Mutating a minibinder against a Bacillus M23 metallopeptidase

The surface this binder covers on a Bacillus M23 family metallopeptidase is the exposed edge of a beta strand and the loops beside it, where arginines and lysines lie among nonpolar side chains. The binder, 77 residues long, pairs its first strand with that edge and rests its first helix on the loops.

Target sequence: MKVYCRQFYKIYCRHPFNTSQRVRVAQDCHTGHQGAKDLNFVMPDGKPMPLGTPVFAMESGTVAEVRRGLPPSPTSAGLPNNVVIKGSDGFYTEYAHITPGKRPNPFTPGSAMFWYYYNKPLTIGNFIKEGDLLGWVDNSGHTIGDPVIHIGRYDPGDARTLHDRPSPCNWYIHGVDAPYIDPFCDPGAYSGWAGPGGS

Starting binder sequence: MYLFETKSRDGEVVIKLVIAPGYELSEEEKRDLEEGFKELLEYLIEKGYDEEKAREAIRRLEEFLKNRKSSIEIRLS

Here is the predicted structure of the unmutated complex.
């Protein structure tokens, strides 16, 4: 039976951090945020999530955009560094305020192919598995207040820019703000999962 | 500061590189950019973009680094 399911429910099966702390939505995807969510957490000592916190892919996909090199901005108009992943459903997921990392290395350590891929920068066309390291939290593009990762979800349409077609505010992150357990997610991803390797 | 941005959408690749006036790239930054150019070339060829145009785009990026211009933008489709 064909139902309009994609209109109502998208669940990312994991949040982007490797932490035992509760991940929170500091600003949700409703009015004033163009369909995006800002995520962070608070350290056990009460301090904000630090710059340099590792950021991991919330789902598998192909890198569609990378912006790097932008410095901290003292103004609200600054453009952030980012990584954008095109998922299997064709939607884009943007991770902003992130210093982009390296190409995932799928080869066995010590092999010739492992060393060929060593330190290669993350680049458009790279395949990303859910849980792969994308980069590290930075303060590019000027964030007023505590550090966050800005997560955008965008419709694949023929938009001229990524931001022309934000997803409706009907997508969620398991262990953060999902209203239910998605039966297609791995049970191990349902908690405040901290990622496979830790920070 | 610098900015290196690559986008792939609807069969078009857009490449933008900006180096602020007077900004000196570190050796690590230069290495990262050069490796990024190699990865980008491999991607363009693998996706079936015209190899001569792809190699020319990379040569332009490399020349830009040597000549210290302020910005360059390249589009391939």
């Amino acid at each position: 039976m064909k139902v309009y399911c994609r209109q109502f429910y998208k669940i990312y099966c994991r949040h982007p951090f490797n932490t035992s702390q509760r991940v929170r939505v500091a600003q949700d995807c409703h009015t004033g945020h163009q369909g995006a969510k800002d995520l962070n957490f608070v350290m056990p000592d009460g301090k904000p999530m630090p710059l340099g916190t590792p950021v991991f892919a919330m789902e598998s996909g192909t890198v569609a955009e990378v912006r790097r090199g932008l410095p901290p901005s003292p103004t609200s108009a600054g453009l952030p560094n980012n990584v954008v992943i095109k998922g299997s459903d064709g939607f884009y997921t943007e991770y902003a305020h992130i210093t982009p990392g390296k190409r995932p290395n799928p080869f066995t350590p010590g092999s010739a192919m492992f060393w060929y891929y060593y330190n290669k920068p993350l680049t458009i066309g790279n395949f990303i598995k859910e849980g792969d390291l994308l980069g590290w939290v930075d303060n590019s593009g000027h964030t007023i207040g505590d550090p966050v990762i800005h997560i955008g979800r965008y419709d694949p349409g023929d938009a001229r820019t990524l931001h022309d077609r934000p997803s409706p505010c009907n997508w969620y992150i398991h262990g953060v703000d999902a209203p239910y357990i998605d039966p297609f997610c791995d049970p191990g991803a349902y908690s405040g999962w901290a990622g496979p390797g830790g920070s | 500061m610098y900015l290196f941005e690559t986008k792939s959408r609807d069969g078009e690749v857009v490449i933008k590189l900006v180096i602020a006036p007077g900004y000196e790239l570190s050796e690590e930054e230069k290495r990262d950019l050069e490796e990024g150019f190699k990865e980008l070339l491999e991607y363009l060829i693998e996706k079936g973009y015209d190899e001569e145009k792809a190699r020319e785009a990379i040569r332009r990026l490399e020349e830009f680094l040597k000549n210290r211009k302020s910005s360059i933008e390249i589009r391939l489709s």

Every structure and effect here comes from comparing computer predictions, not from measurement. Each variant is made from the running best, initially the starting design, and compared with it. All mutations are in the binder.

What happens on changing tyrosine 2 to lysine and glutamate 42 to lysine? The variant scores far below the starting design, and the model cannot place it reliably. Tyr2 lies against the target's Arg68 and Gly69, while Glu42 has no stable partner. Extra positive charge may suit this basic surface poorly, though neither mutation can be blamed alone.

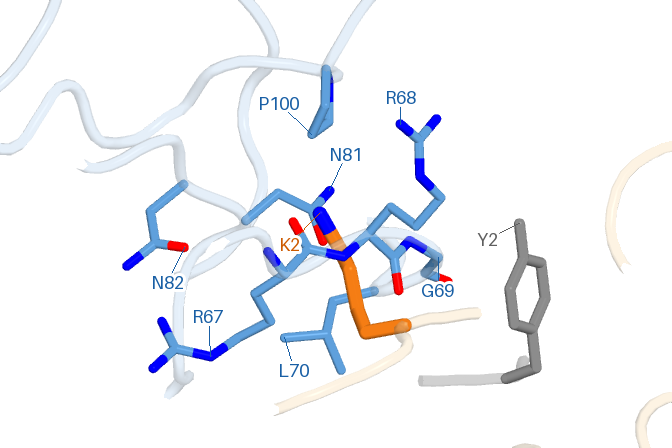
Tyrosine 2 to lysine, overlaid on the earlier pose near target Arg68, Gly69 and Leu70, with the old side chain gray, the new orange and the target blue. The close-ups each come from a single predicted structure, whose polar contacts are dashed; the text goes by what most predictions agree on, which may be fewer bonds.

How does tyrosine 43 to phenylalanine fare? It is predicted to bind better and becomes the running best. Either ring sits against the target's Ile124 and Gly125, and binder Ser8 now touches that isoleucine too. Shedding the hydroxyl probably suits this nonpolar spot.

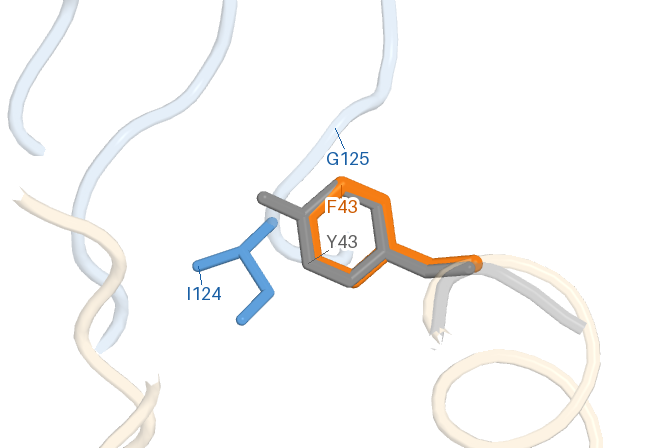
Tyrosine 43 to phenylalanine, beside target Ile124 and Gly125.

What about aspartate 32 to glutamate with glycine 36 to isoleucine? The pair is predicted to stabilize the complex, and both are kept. Gly36 only grazes the target's Pro121, whereas isoleucine reaches from the helix to its Arg68, Pro121 and Thr123. Position 32 loses a salt bridge to target Lys102, and binder Glu42 gains a hydrogen bond to target Tyr116. Filling the gap may outweigh the lost bridge, but the mutations are not tested separately.

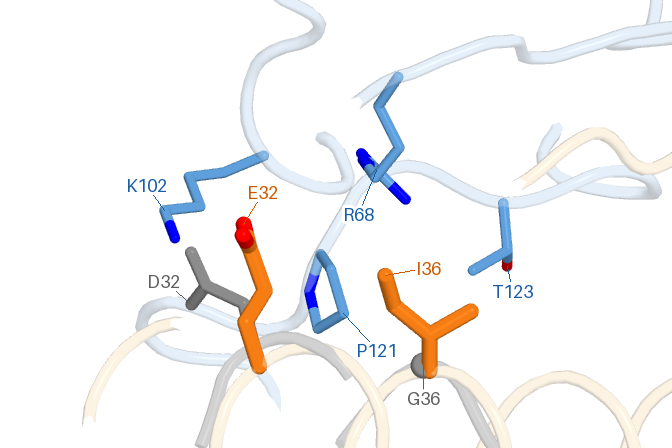
Glycine 36 to isoleucine and aspartate 32 to glutamate, with target Arg68, Lys102, Pro121 and Thr123.

What comes of tyrosine 2 to glutamate and arginine 9 to methionine? By the model, this variant is much less likely to bind, and its placement is uncertain. In the running best, Tyr2 touches target Gly69, and Arg9 hydrogen bonds to the target backbone at Pro156, Gly157 and Ala159. Methionine's side chain cannot donate such bonds, so both ends of the strand may loosen.

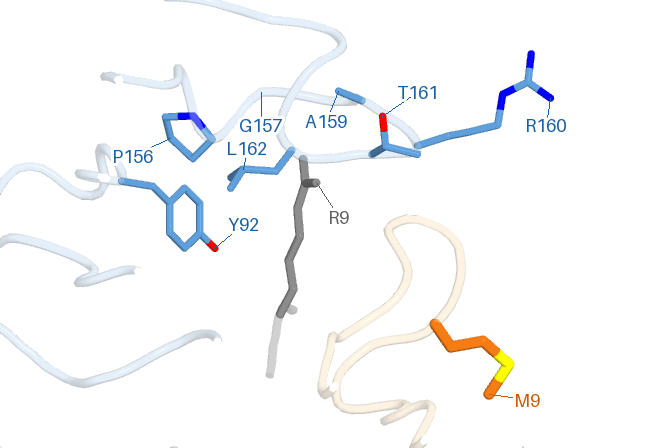
Arginine 9 to methionine, overlaid on the earlier pose near target Pro156, Gly157 and Ala159.

Where do leucine 3 to glutamate, glutamate 5 to tyrosine and lysine 7 to serine lead? Together they score above the running best and are carried forward. Glu3 keeps leucine's contacts with the target's Arg67 and Leu70 and takes over the salt bridge to that arginine. Tyr5 hydrogen bonds to target Glu65, where Glu5 had put two negative charges close together, and Ser7 still touches Glu65. The trio plausibly matches the target strand's charges better.

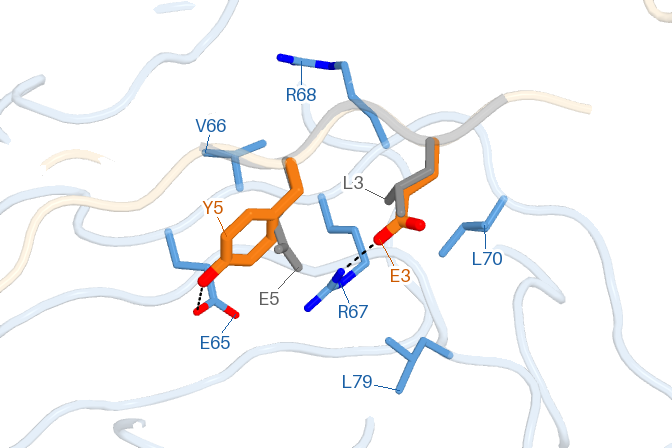
Leucine 3 to glutamate and glutamate 5 to tyrosine, with target Glu65, Arg67 and Leu70.

On the helix, what is the effect of glutamate 32 to alanine, glutamate 35 to glycine and glutamate 42 to aspartate? They are predicted to destabilize the complex and are dropped. Glu32 has little contact to lose, but Gly35 gives up most of the contact with target Pro121, and the shorter Asp42 loses the bond to target Tyr116. Glycine may also weaken the helix.

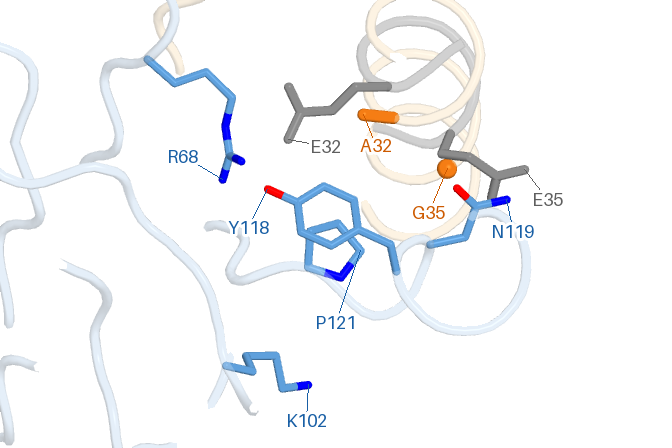
Glutamate 35 to glycine and glutamate 32 to alanine, near target Arg68, Lys102 and Pro121.

What follows from tyrosine 5 to glutamate, isoleucine 36 to glycine and lysine 47 to glutamine? Predicted binding is far worse, with no trustworthy structure of the complex. Lys47 has no lasting target contact, so the likelier causes are the removal of Tyr5's bond to target Glu65 and of Ile36's bulk against target Arg68 and Pro121.

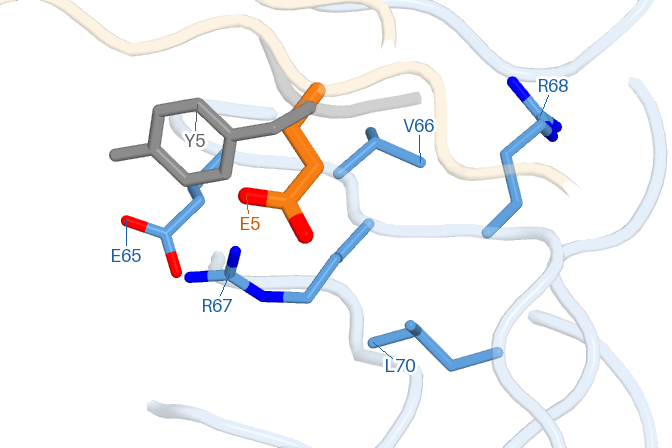
Tyrosine 5 to glutamate, overlaid on the earlier pose near target Glu65 and Arg67.

How about glutamate 3 to valine, tyrosine 5 to glycine and arginine 9 to histidine? This variant scores far below the running best and finds no convincing position. It removes the side chains that bond to the target's Arg67, Glu65, and backbone at Ala159 and Arg160. Any of those losses could matter, as could glycine's flexibility within a strand.

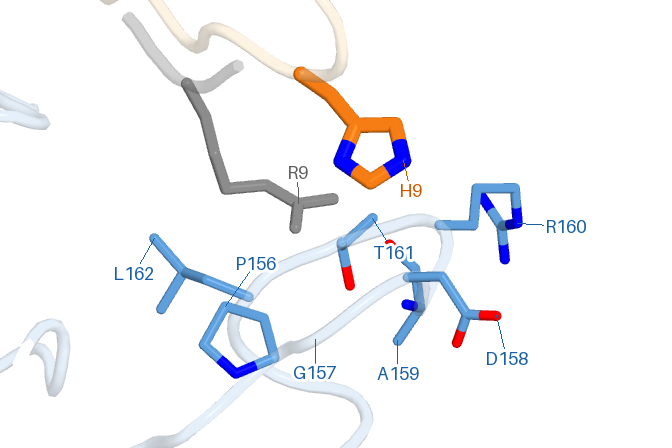
Arginine 9 to histidine, overlaid on the earlier pose near target Ala159, Arg160 and Leu162.

What does phenylalanine 4 to arginine do alone? It is predicted to destabilize the complex severely, leaving the binding arrangement unresolved. Phe4 bonds to target Arg68 through its backbone, which arginine could also do, so that contact does not explain the result. Repulsion between the two arginines is one possibility, and poorer packing within the binder is another.

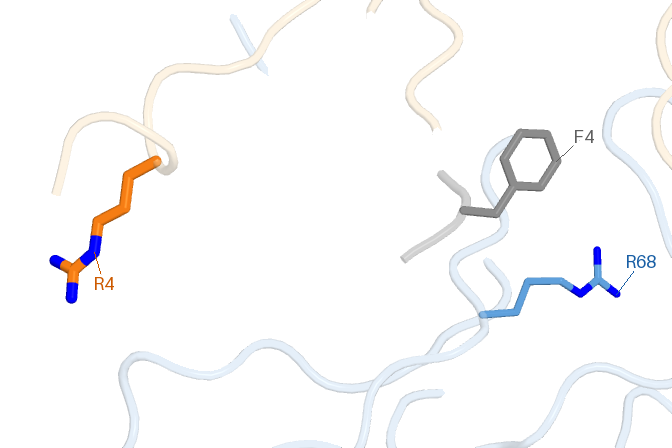
Phenylalanine 4 to arginine, overlaid on the earlier pose beside target Arg68.

And serine 8 to alanine? It scores level with the running best, which stays in place. The backbone hydrogen bond to target Ala64 survives, suggesting that the serine hydroxyl contributes little.

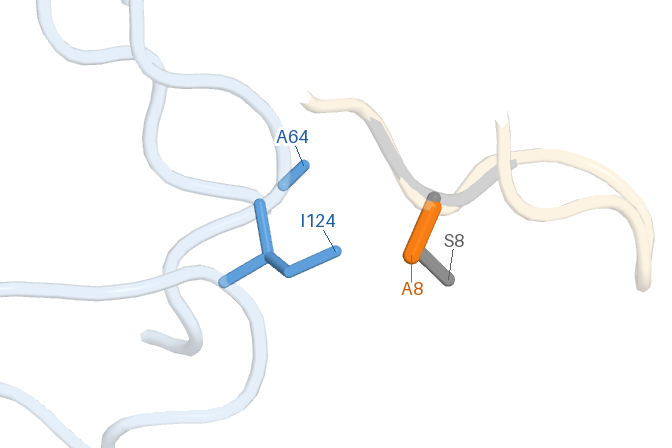
Serine 8 to alanine, with target Ala64 and Ile124.

What results from threonine 6 to leucine, glutamate 42 to lysine and phenylalanine 43 to tyrosine? The model finds binding much less likely and cannot settle on a complex. Thr6 pairs with the backbone of target Val66 and, like Phe43, touches target Ile124, while Glu42 bonds to target Tyr116. Leucine may crowd the space around Ile124 just as the tyrosine hydroxyl returns, but each mutation's share is unknown.

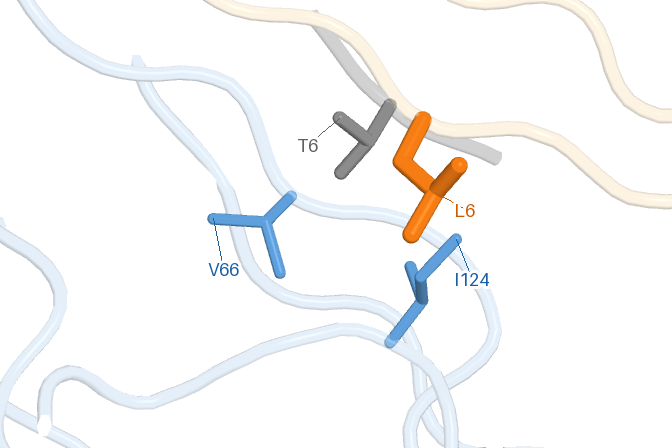
Threonine 6 to leucine, overlaid on the earlier pose near target Val66 and Ile124.

How do glutamate 3 to aspartate, leucine 40 to asparagine and glutamate 42 to lysine compare? Predicted binding is about the same, and they are not kept. Asp3 preserves the salt bridge to target Arg67. Asn40 trades nonpolar contact with target Thr123 and Ile124 for a hydrogen bond to that threonine. Lys42 still bonds to target Tyr116 despite nearing target Lys120, so this lysine alone probably does not explain the earlier large drops.

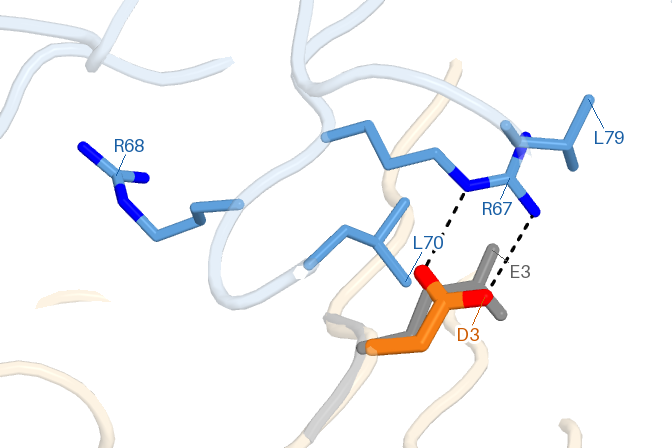
Glutamate 3 to aspartate, near target Arg67 and Leu70.

What happens with arginine 9 to glutamate, glutamate 39 to isoleucine and phenylalanine 43 to tyrosine? The variant is predicted to bind worse. Glu9 finds a salt bridge with target Arg165 but loses arginine's bonds to the target backbone. Ile39 still touches target Thr123 but forfeits salt bridges to target Arg103 and Lys120, while Tyr43 keeps the ring's contacts. The new bridge apparently cannot offset the other changes.

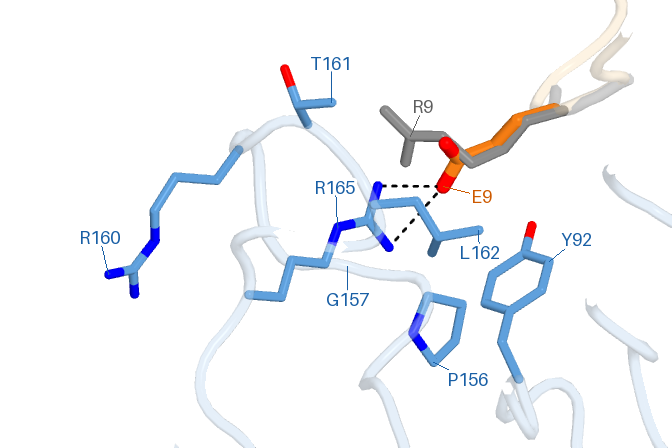
Arginine 9 to glutamate, with target Tyr92, Arg160 and Arg165.

What is the effect of phenylalanine 4 to methionine? By the model, binding is about as likely as before, so Phe4 stays. The backbone bond to target Arg68 is intact. Set beside the arginine result, this suggests that a sizable nonpolar side chain suffices here, with or without a ring.

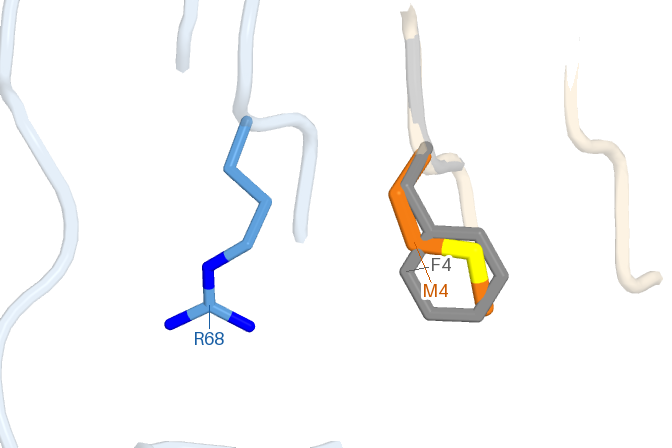
Phenylalanine 4 to methionine, beside target Arg68.

Where do serine 8 to glutamate, glutamate 32 to aspartate and glutamate 39 to glutamine leave the design? It scores about even with the running best, which is retained. Glu8 keeps the backbone bond to target Ala64, and Asp32 rests against target Pro121. Gln39 replaces salt bridges with hydrogen bonds to the target's Arg103, Thr123, Asn126 and Pro121 backbone, so a neutral polar group may serve as well as a charge.

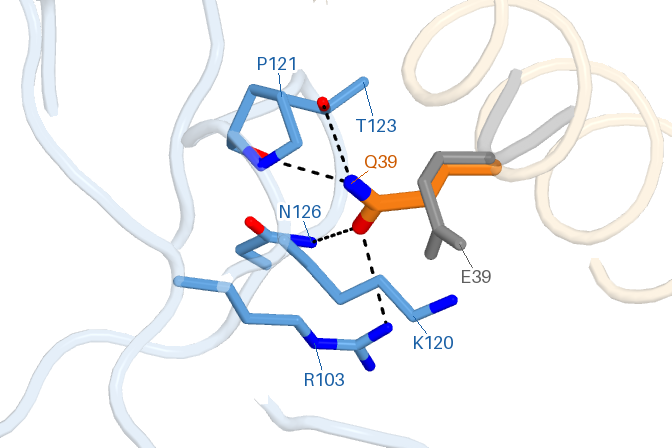
Glutamate 39 to glutamine, with target Arg103, Lys120, Pro121, Thr123 and Asn126.

The best design overall carries Glu3, Tyr5, Ser7, Glu32, Ile36 and Phe43. It scores far above the start, and its interface is predicted with confidence.

Final binder sequence: MYEFYTSSRDGEVVIKLVIAPGYELSEEEKRELEEIFKELLEFLIEKGYDEEKAREAIRRLEEFLKNRKSSIEIRLS

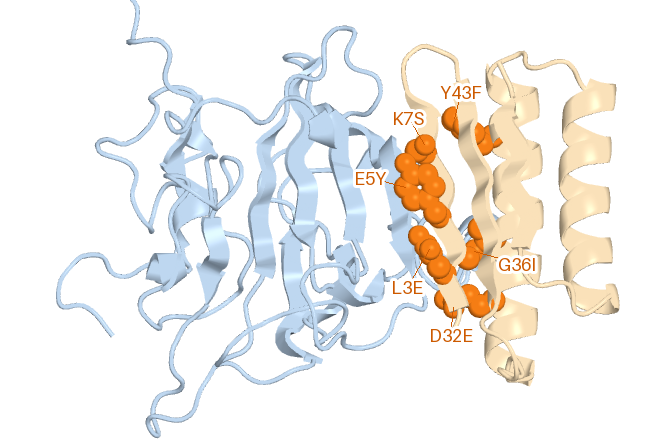
The final complex, with the target pale blue, the binder pale orange and side chains that differ from the start as orange spheres.

The predictions favor a binder strand whose positions 2, 4, 6 and 8 pair with the target backbone at Leu70, Arg68, Val66 and Ala64. Position 4 does well with a large nonpolar side chain, while position 8 is permissive. Between them, the favored combination has an acid at 3 for target Arg67, and tyrosine at 5 and serine at 7 beside target Glu65. Arginine at 9 bonds to the target loop around Ala159.

On the helix, the predictions favor nonpolar bulk at 36 against target Pro121, phenylalanine at 43 against target Ile124, and glutamate or glutamine at 39 near target Arg103. The clearest things to avoid are arginine at 4 and tyrosine at 43. Combined mutations also caution against charge at 2, glutamate or glycine at 5, leucine at 6, replacing Arg9, and glycine at 35 or 36.